# Designing a nanobody against NudI

The target is the nucleoside triphosphatase NudI from Pseudomonadota.

Target sequence: MRQRTIVCPVIQNQGEYLLCKMADDRGVFPGQWALSGGGMEAGETMEEALRREIREELGDALEITDVKPWAFRDDVRVKTYADGTIEQIYMIYLIFDCVSANRDVTFNEEFQAIAWVKPEALAGMDLNVATRETFRQKGLL

Starting nanobody, numbered sequentially along the chain: QVQLQESGGGLVQPGGSLRLSCAASGSSFSRYDGGWYRQPPGKQREWVATIENSGTAYYADSVKGRFAISRDNAKNTVYLQMNDLKPEDTAVYYCNAQTLSTISWGQGTQVTVSS

A model of the two together, with the target as the first chain:
């Protein structure tokens, strides 16, 4: 079984959290609200991967001033290929608390929208399972 | 792999009620979060409600107070109780089952609220 490691920044500014709406044509959970993040590459440290993913997905202007490891989670993802073959992928999610100095986001094609969300508004959003579980574990849901 | 089948749709007058059911087979619902979505005529599918495997429920603002999602893990079923129905609730209603990495969808059931 192949293994992937995902770094996931929980970015906050002034008590609000950055959430990203997945593009309708992207990913396993199109159109749901999610945290940004992506796969670590060979040769990267966790923080190198995290800052690269933030830059790639959210742009160069978003200034991250603090990065702290917070939690990890794992799961098995099932990928089905066009020829009908099935691959199971062991996913490791490394979750970091991040603080930004500003709100200057230029999101890429993975997303169709972003929002800075107060904790009390989270329950009214269509969060994907991973994101909902993260905020539940933080005591914010 | 979980397989899902919705039932309970139909024609109802404004102000009426319906209860939708989503029955799972092939796997237990107990490891999944359950969800209801709807697709109004000519519009994109939109989220209605989610119930976690723990029983905690979340609702879109447009249905809060009128709709109630629930689950019965012994019957392997998720429900959507829809009260005070309005013409804008007219849609095909889909259930889903989600884990951290997977999503399975039902085929949908039509709800029509005549004005």
């Amino acid at each position: 079984m192949r293994q992937r490691t995902i770094v996931c920044p929980v970015i906050q500014n002034q008590g609000e959290y950055l959430l990203c709406k997945m593009a309708d044509d992207r990913g396993v959970f199109p159109g749901q609200w999610a945290l940004s993040g992506g796969g670590m590459e060979a040769g990267e440290t966790m923080e190198e991967a995290l800052r690269r993913e933030i830059r790639e997905e959210l742009g160069d202007a978003l200034e991250i001033t603090d990065v702290k490891p917070w939690a990890f989670r794992d799961d098995v993802r099932v990928k089905t290929y066009a020829d009908g073959t099935i691959e199971q992928i062991y996913m490791i999610y490394l979750i970091f608390d991040c603080v930004s100095a500003n709100r200057d986001v230029t999101f890429n094609e993975e997303f169709q929208a972003i929002a800075w969300v107060k904790p009390e508004a989270l329950a009214g959003m269509d969060l994907n399972v991973a994101t909902r579980e993260t905020f539940r574990q933080k005591g914010l849901l | 792999q979980v397989q899902l089948q919705e039932s309970g749709g139909g024609l109802v007058q404004p102000g009426g009620s319906l209860r939708l059911s989503c029955a799972a087979s092939g796997s237990s619902f107990s490891r999944y979060d359950g969800g209801w979505y709807r697709q109004p005529p000519g519009k994109q599918r939109e989220w209605v409600a989610t119930i976690e495997n723990s029983g905690t429920a979340y609702y879109a603002d447009s249905v809060k107070g009128r709709f109630a999602i629930s689950r019965d893990n012994a019957k392997n079923t998720v429900y959507l109780q829809m009260n005070d129905l309005k013409p804008e609730d007219t849609a095909v209603y889909y259930c889903n089952a989600q884990t951290l990495s997977t999503i399975s969808w039902g085929q949908g059931t039509q709800v029509t609220v005549s004005s």

Every structure and binding verdict here comes from computation rather than experiment.

## E52->G + T102->G + I103->P

The binder's CDR2 residue E52 lies against target R132 and forms a salt bridge with R136. In CDR3, T102 grazes target F29 and V78, while I103 rests on V28 and F29. Can two glycines and a proline replace them?

Predicted binding is greatly reduced, and no reliable pose emerges. Lost charge pairing, lost hydrophobic contact or altered loop shape could each contribute.

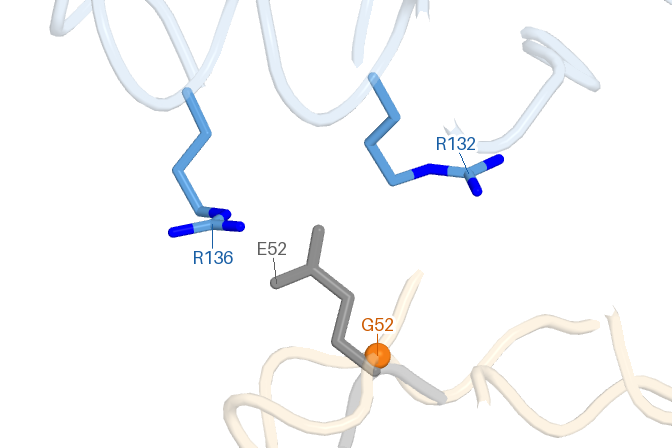
E52->G near target R132 and R136, overlaid on the parent's pose, with the old side chain gray, the new one orange and target residues blue. The close-ups each come from a single predicted structure, whose polar contacts are dashed; the description keeps to bonds found in a majority of the models.

## E52->Y

What if only E52, the partner of the target's two arginines, changes, this time to tyrosine?

The mutation is predicted to be severely damaging, leaving the pose uncertain. Tyrosine is bulkier and uncharged, which suggests this position prefers an acid.

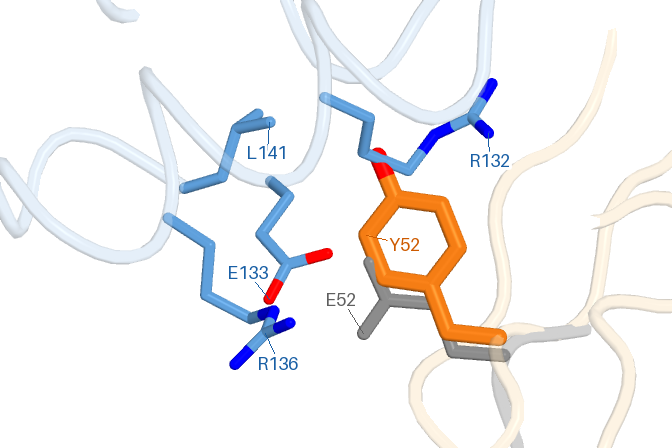
E52->Y overlaid on the parent's pose, near target R132, E133 and R136.

## T99->S

Binder T99, in CDR3, only brushes target F29, D75 and V129. Does its methyl group matter?

Predicted binding is essentially unchanged. Serine still brushes F29 and V129, so the methyl probably adds little. The parent stays.

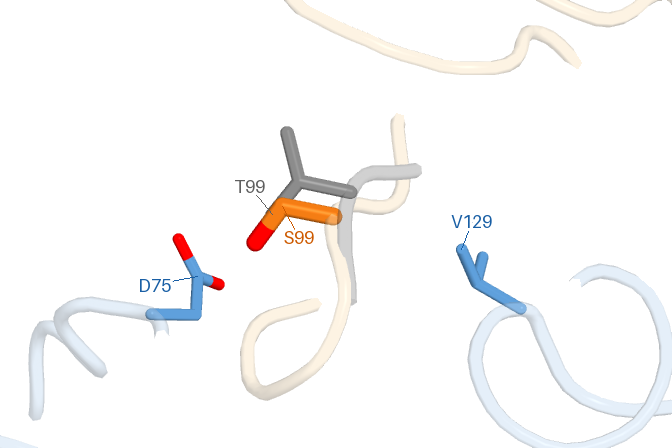
T99->S with target D75 and V129.

## Y59->N + L100->F

Binder Y59, in CDR2, skims target A123 and G124, while L100, in CDR3, nestles against R73, D75, V129 and A130. How do asparagine and phenylalanine fare?

The pair is predicted to be tolerated, without a gain, and is not kept. N59 remains peripheral and F100 retains all those partners except R73, so one hydrophobic side chain seems able to substitute for another.

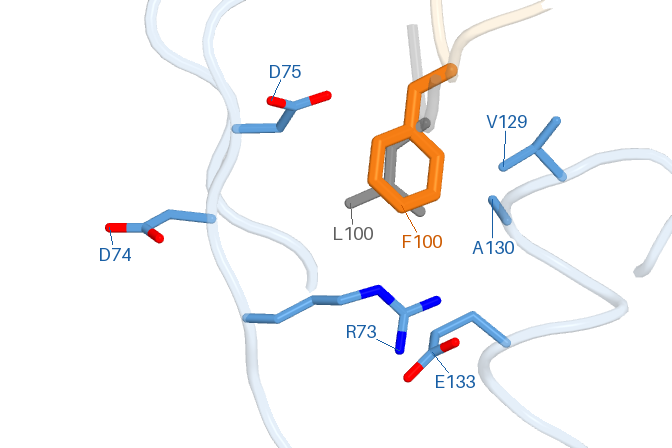
L100->F among target R73, D75, V129 and A130.

## L100->R + S101->T

Next to L100, binder S101 hydrogen-bonds to target D75 and the V76 backbone, and leans on R77. What happens with arginine at 100 and threonine at 101?

The candidate underperforms badly in silico and has no dependable pose. Arginine may be unwelcome beside the target's nonpolar V129 and positive R73, or threonine's branch may disturb the hydrogen bonds.

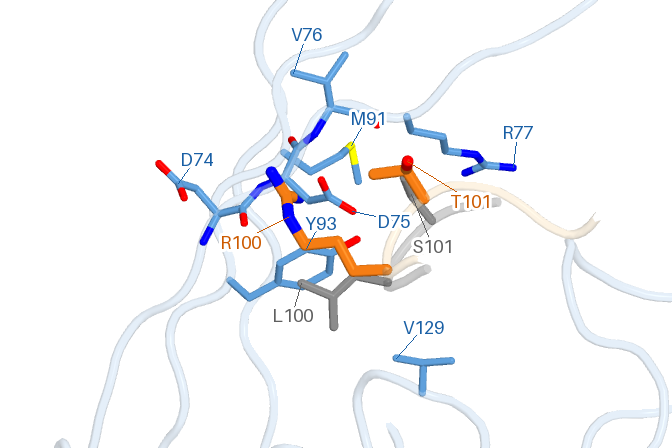
L100->R + S101->T overlaid on the parent's pose, near target D75, V76, R77 and V129.

## L100->G + T102->I

Here the binder gives up the leucine that covers target V129 and A130, while T102, barely reaching V78, becomes more hydrophobic. Is that an even trade?

Predicted binding is sharply reduced. I102 does settle against V78, but G100 hardly meets D75 and V129. The vacated space at 100 is the likelier cause.

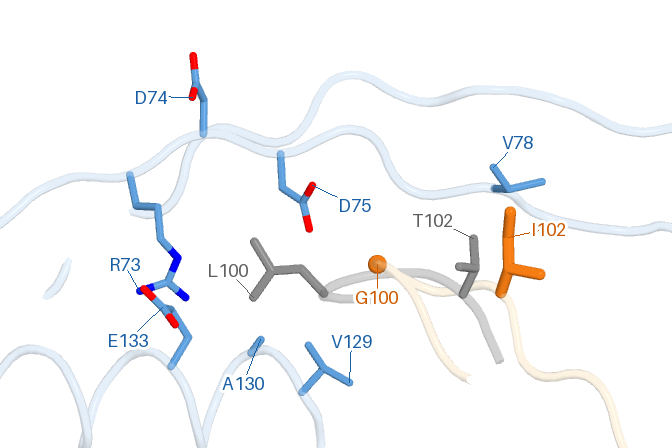
L100->G + T102->I with target D75, V78, V129 and A130.

## T50->Q + Q98->R + S101->K

Binder T50, in CDR2, grazes target R132; Q98, in CDR3, sits against V129; and S101 bonds to D75. Is there room for three longer side chains?

The combination is predicted to be highly damaging, with no trustworthy pose. Crowding or added positive charge near target R77 may be responsible, but no single mutation can be blamed.

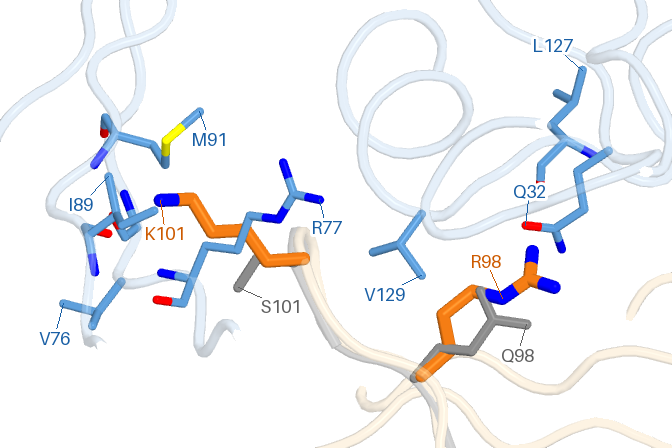
Q98->R + S101->K overlaid on the parent's pose, near target Q32, D75, R77 and V129.

## Q98->E

Glutamate has nearly the shape of the binder's Q98. Can it take over against target V129?

Predicted binding is steeply reduced, and the pose becomes unreliable. Partly burying a charge beside valine is probably costly, and glutamate also lacks the amide's hydrogen-bond donor.

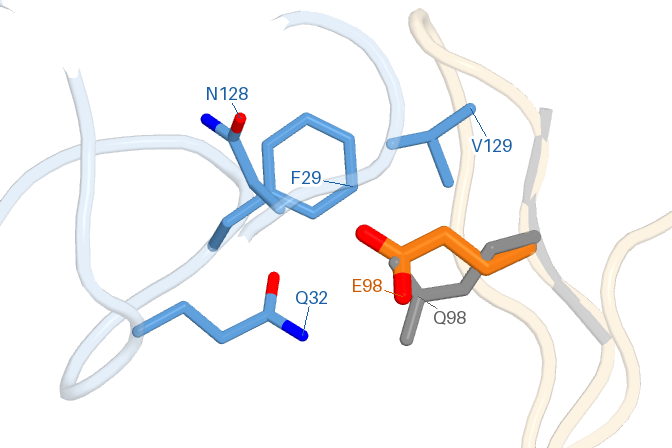
Q98->E overlaid on the parent's pose, near target F29, Q32 and V129.

## Q98->S

Would a small, neutral serine serve in place of the binder's Q98 beside target V129?

This candidate underperforms by a wide margin in silico, again without a settled pose. Neutrality is evidently not enough; glutamine's reach seems to matter too.

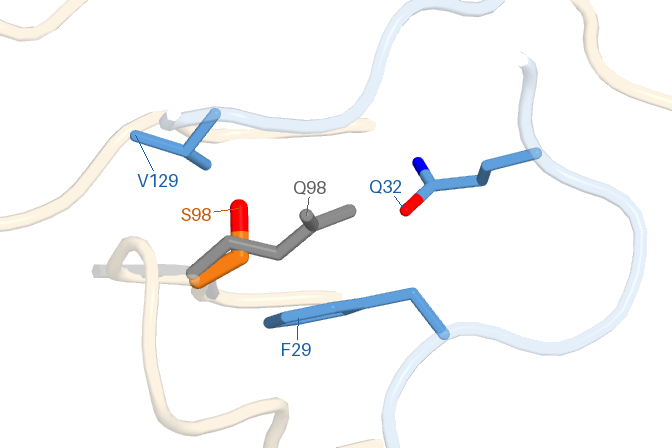
Q98->S overlaid on the parent's pose, near target F29, Q32 and V129.

## Y58->W + Q98->E

Binder Y58, in CDR2, lies on target A123 and R132. What does a larger ring there do when paired with glutamate replacing Q98 beside V129?

The pair is predicted to be very damaging, and no convincing pose is found. Q98->E does as much alone, so this says little about tryptophan.

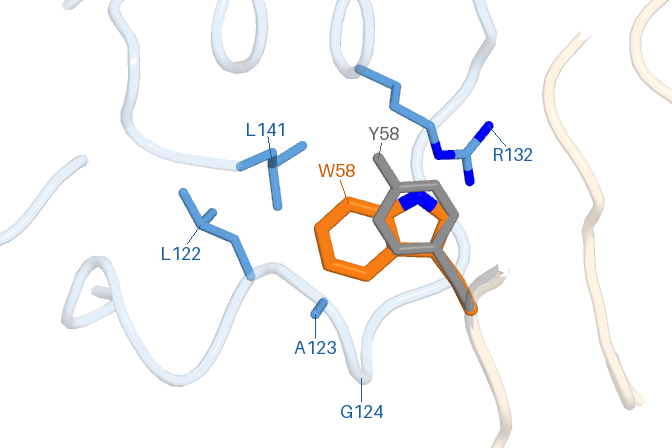
Y58->W overlaid on the parent's pose, near target A123, R132 and L141.

## L100->Y

Binder L100 touches target R73, D75, V129 and A130. What does tyrosine make of this site?

Predicted binding is improved, and this candidate becomes the parent. Y100 keeps all four partners and adds E133. Its ring presumably covers the nonpolar patch while its hydroxyl suits the charged rim, which could explain why the phenylalanine candidate gains nothing.

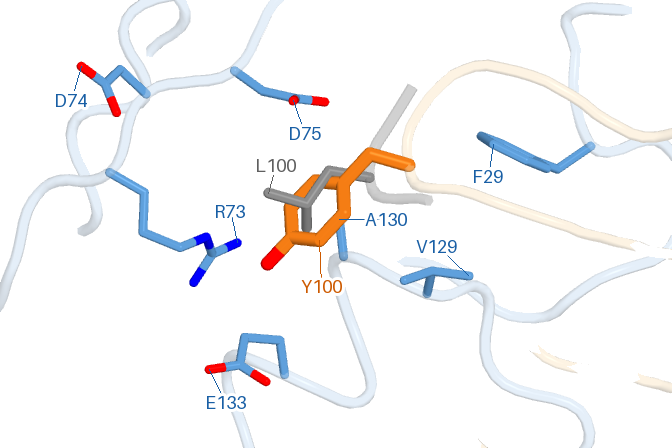
L100->Y among target R73, D75, V129, A130 and E133.

## Y58->T + T99->D + Y100->W

Binder Y58 rests on target A123 and R132, T99 skims F29 and V129, and Y100 spans from R73 to E133. How does the interface take threonine, aspartate and tryptophan?

The candidate falls far short of the parent in silico. W100 reaches target Y93 and I95 and hydrogen-bonds to E133, but T58 loses R132, and D99 sits close to the like-charged D75. Those two costs plausibly outweigh the new contacts.

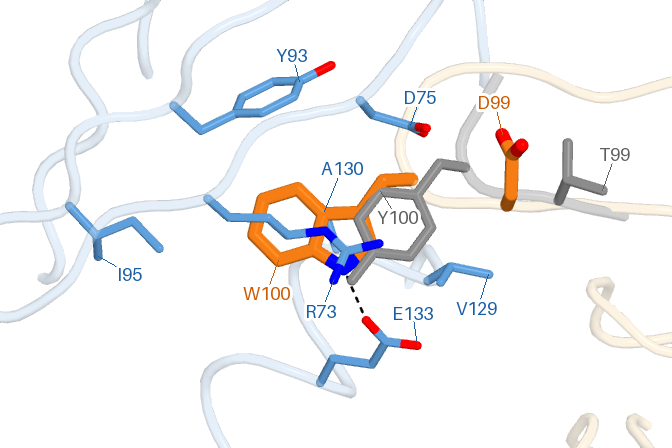
T99->D + Y100->W with target D75, Y93, I95 and E133.

## S28->D + E52->D + Y100->M

Binder S28, in CDR1, has no stable target contact. In this parent E52 leans on target R132, and Y100 covers V129, A130 and their charged neighbors. What follows from two aspartates and a methionine?

Together they are predicted to be advantageous, and all three carry forward. D28 makes no lasting contact, D52 just reaches R136, and binder T50 now presses on R132. M100 lies against Y93, V129 and A130. Flexible hydrophobic packing with a retained acid may help, but the contacts do not clearly explain the gain.

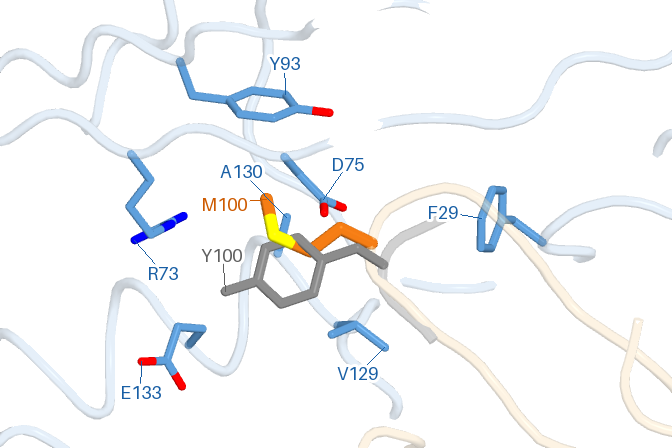
Y100->M among target Y93, V129 and A130.

## T99->L

Binder T99 still only brushes target F29 and V129. Would leucine make more of them?

Predicted binding is much reduced. L99 holds no stable contact, T50 loses target R132, and M100 loses A130. Since serine is tolerated here, the larger side chain may be displacing the loop.

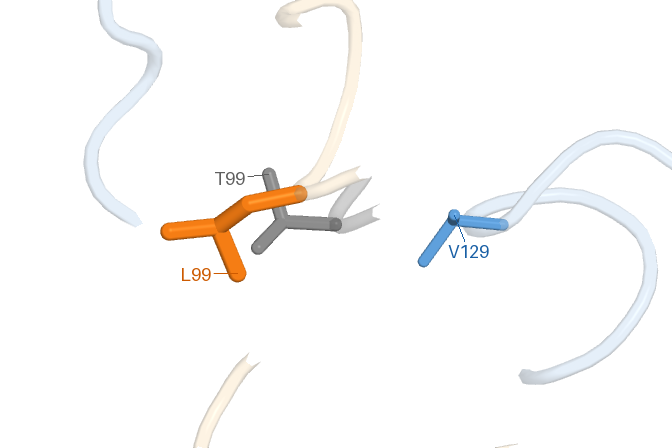
T99->L near target V129.

## Y58->L

Binder Y58 now touches target A123, R132 and L141. Can leucine do that job?

The mutation is predicted to be strongly damaging. L58 keeps only R132, and binder T50 loses its hold on that arginine. A broad ring appears necessary to span this surface, consistent with the threonine candidate.

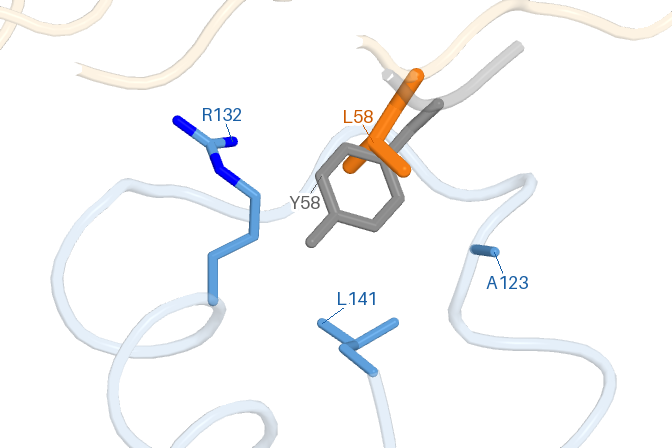
Y58->L with target A123, R132 and L141.

## N53->T + S54->Y

Neither N53 nor S54, in the binder's CDR2, touches the target consistently. Can threonine and tyrosine make a difference there?

The candidate outperforms the parent in silico and replaces it. Y54 lies against target R136, M100 picks up E133, and T53 makes no stable contact. Aromatic rings pair well with arginine, so Y54 is the likelier contributor, though it is not tested alone.

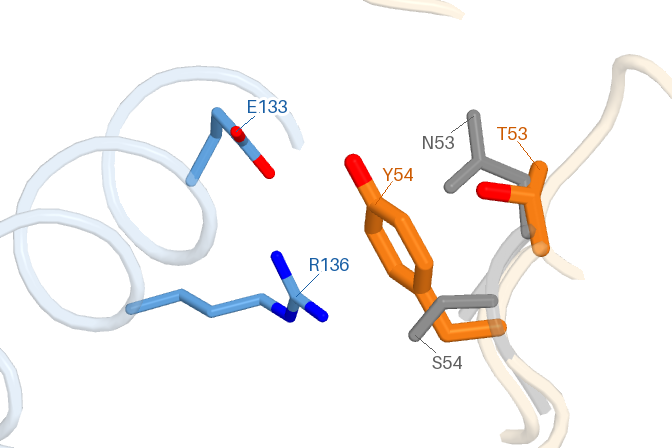
N53->T + S54->Y near target E133 and R136.

## Q98->L + S101->N

In this parent, binder Q98 hydrogen-bonds to target Q32, and S101 rests on R77. How do leucine and asparagine compare?

Predicted binding is heavily reduced, so the parent stays. L98 and binder I103 gain contact with target F29, and N101 keeps R77, but the bond to Q32 disappears. That loss is a plausible cause, though asparagine may share the blame.

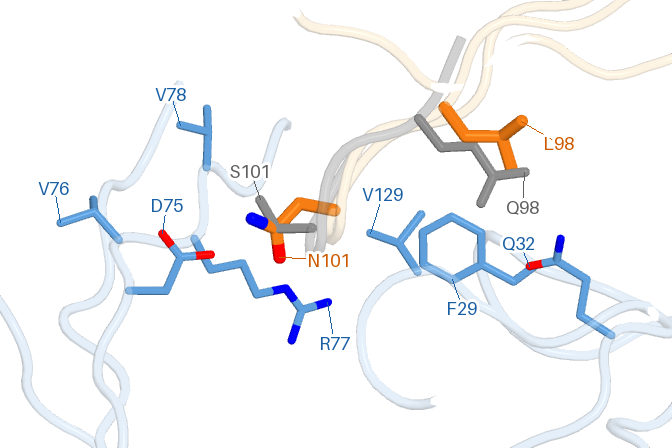
Q98->L + S101->N with target F29, Q32, D75 and R77.

## What the predictions favor

The best design carries S28->D + E52->D + N53->T + S54->Y + L100->M. Its modelled interface is confident, and its predicted binding is greatly improved over the start.

Final sequence: QVQLQESGGGLVQPGGSLRLSCAASGSDFSRYDGGWYRQPPGKQREWVATIDTYGTAYYADSVKGRFAISRDNAKNTVYLQMNDLKPEDTAVYYCNAQTMSTISWGQGTQVTVSS

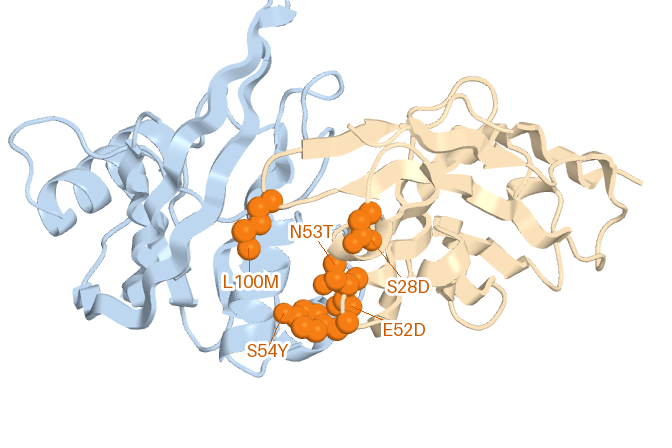
The final complex, with the target pale blue, the binder pale orange and side chains that differ from the start as orange spheres.

The predictions favor a sizeable, uncharged side chain, methionine or tyrosine, at binder position 100, over target V129 and A130. Around it they favor glutamine at 98 for target Q32, a small polar residue at 99, and serine at 101 beside R77, although 101 is never changed alone. Binder I103 covers target V28.

In CDR2, they favor tyrosine at 58 across target A123, R132 and L141, an acid at 52, and probably tyrosine at 54 against R136, with T50 resting on R132. Three untested binder residues complete the interface: D33 against target V129, framework Y37 hydrogen-bonding to Q32 and D126, and framework W47 over G124, M125 and D126.

The predictions argue against replacing binder Q98, shrinking Y58 or putting bulk at 99. Less directly, they also discourage an acid at 99 near target D75, and glycine or arginine at 100.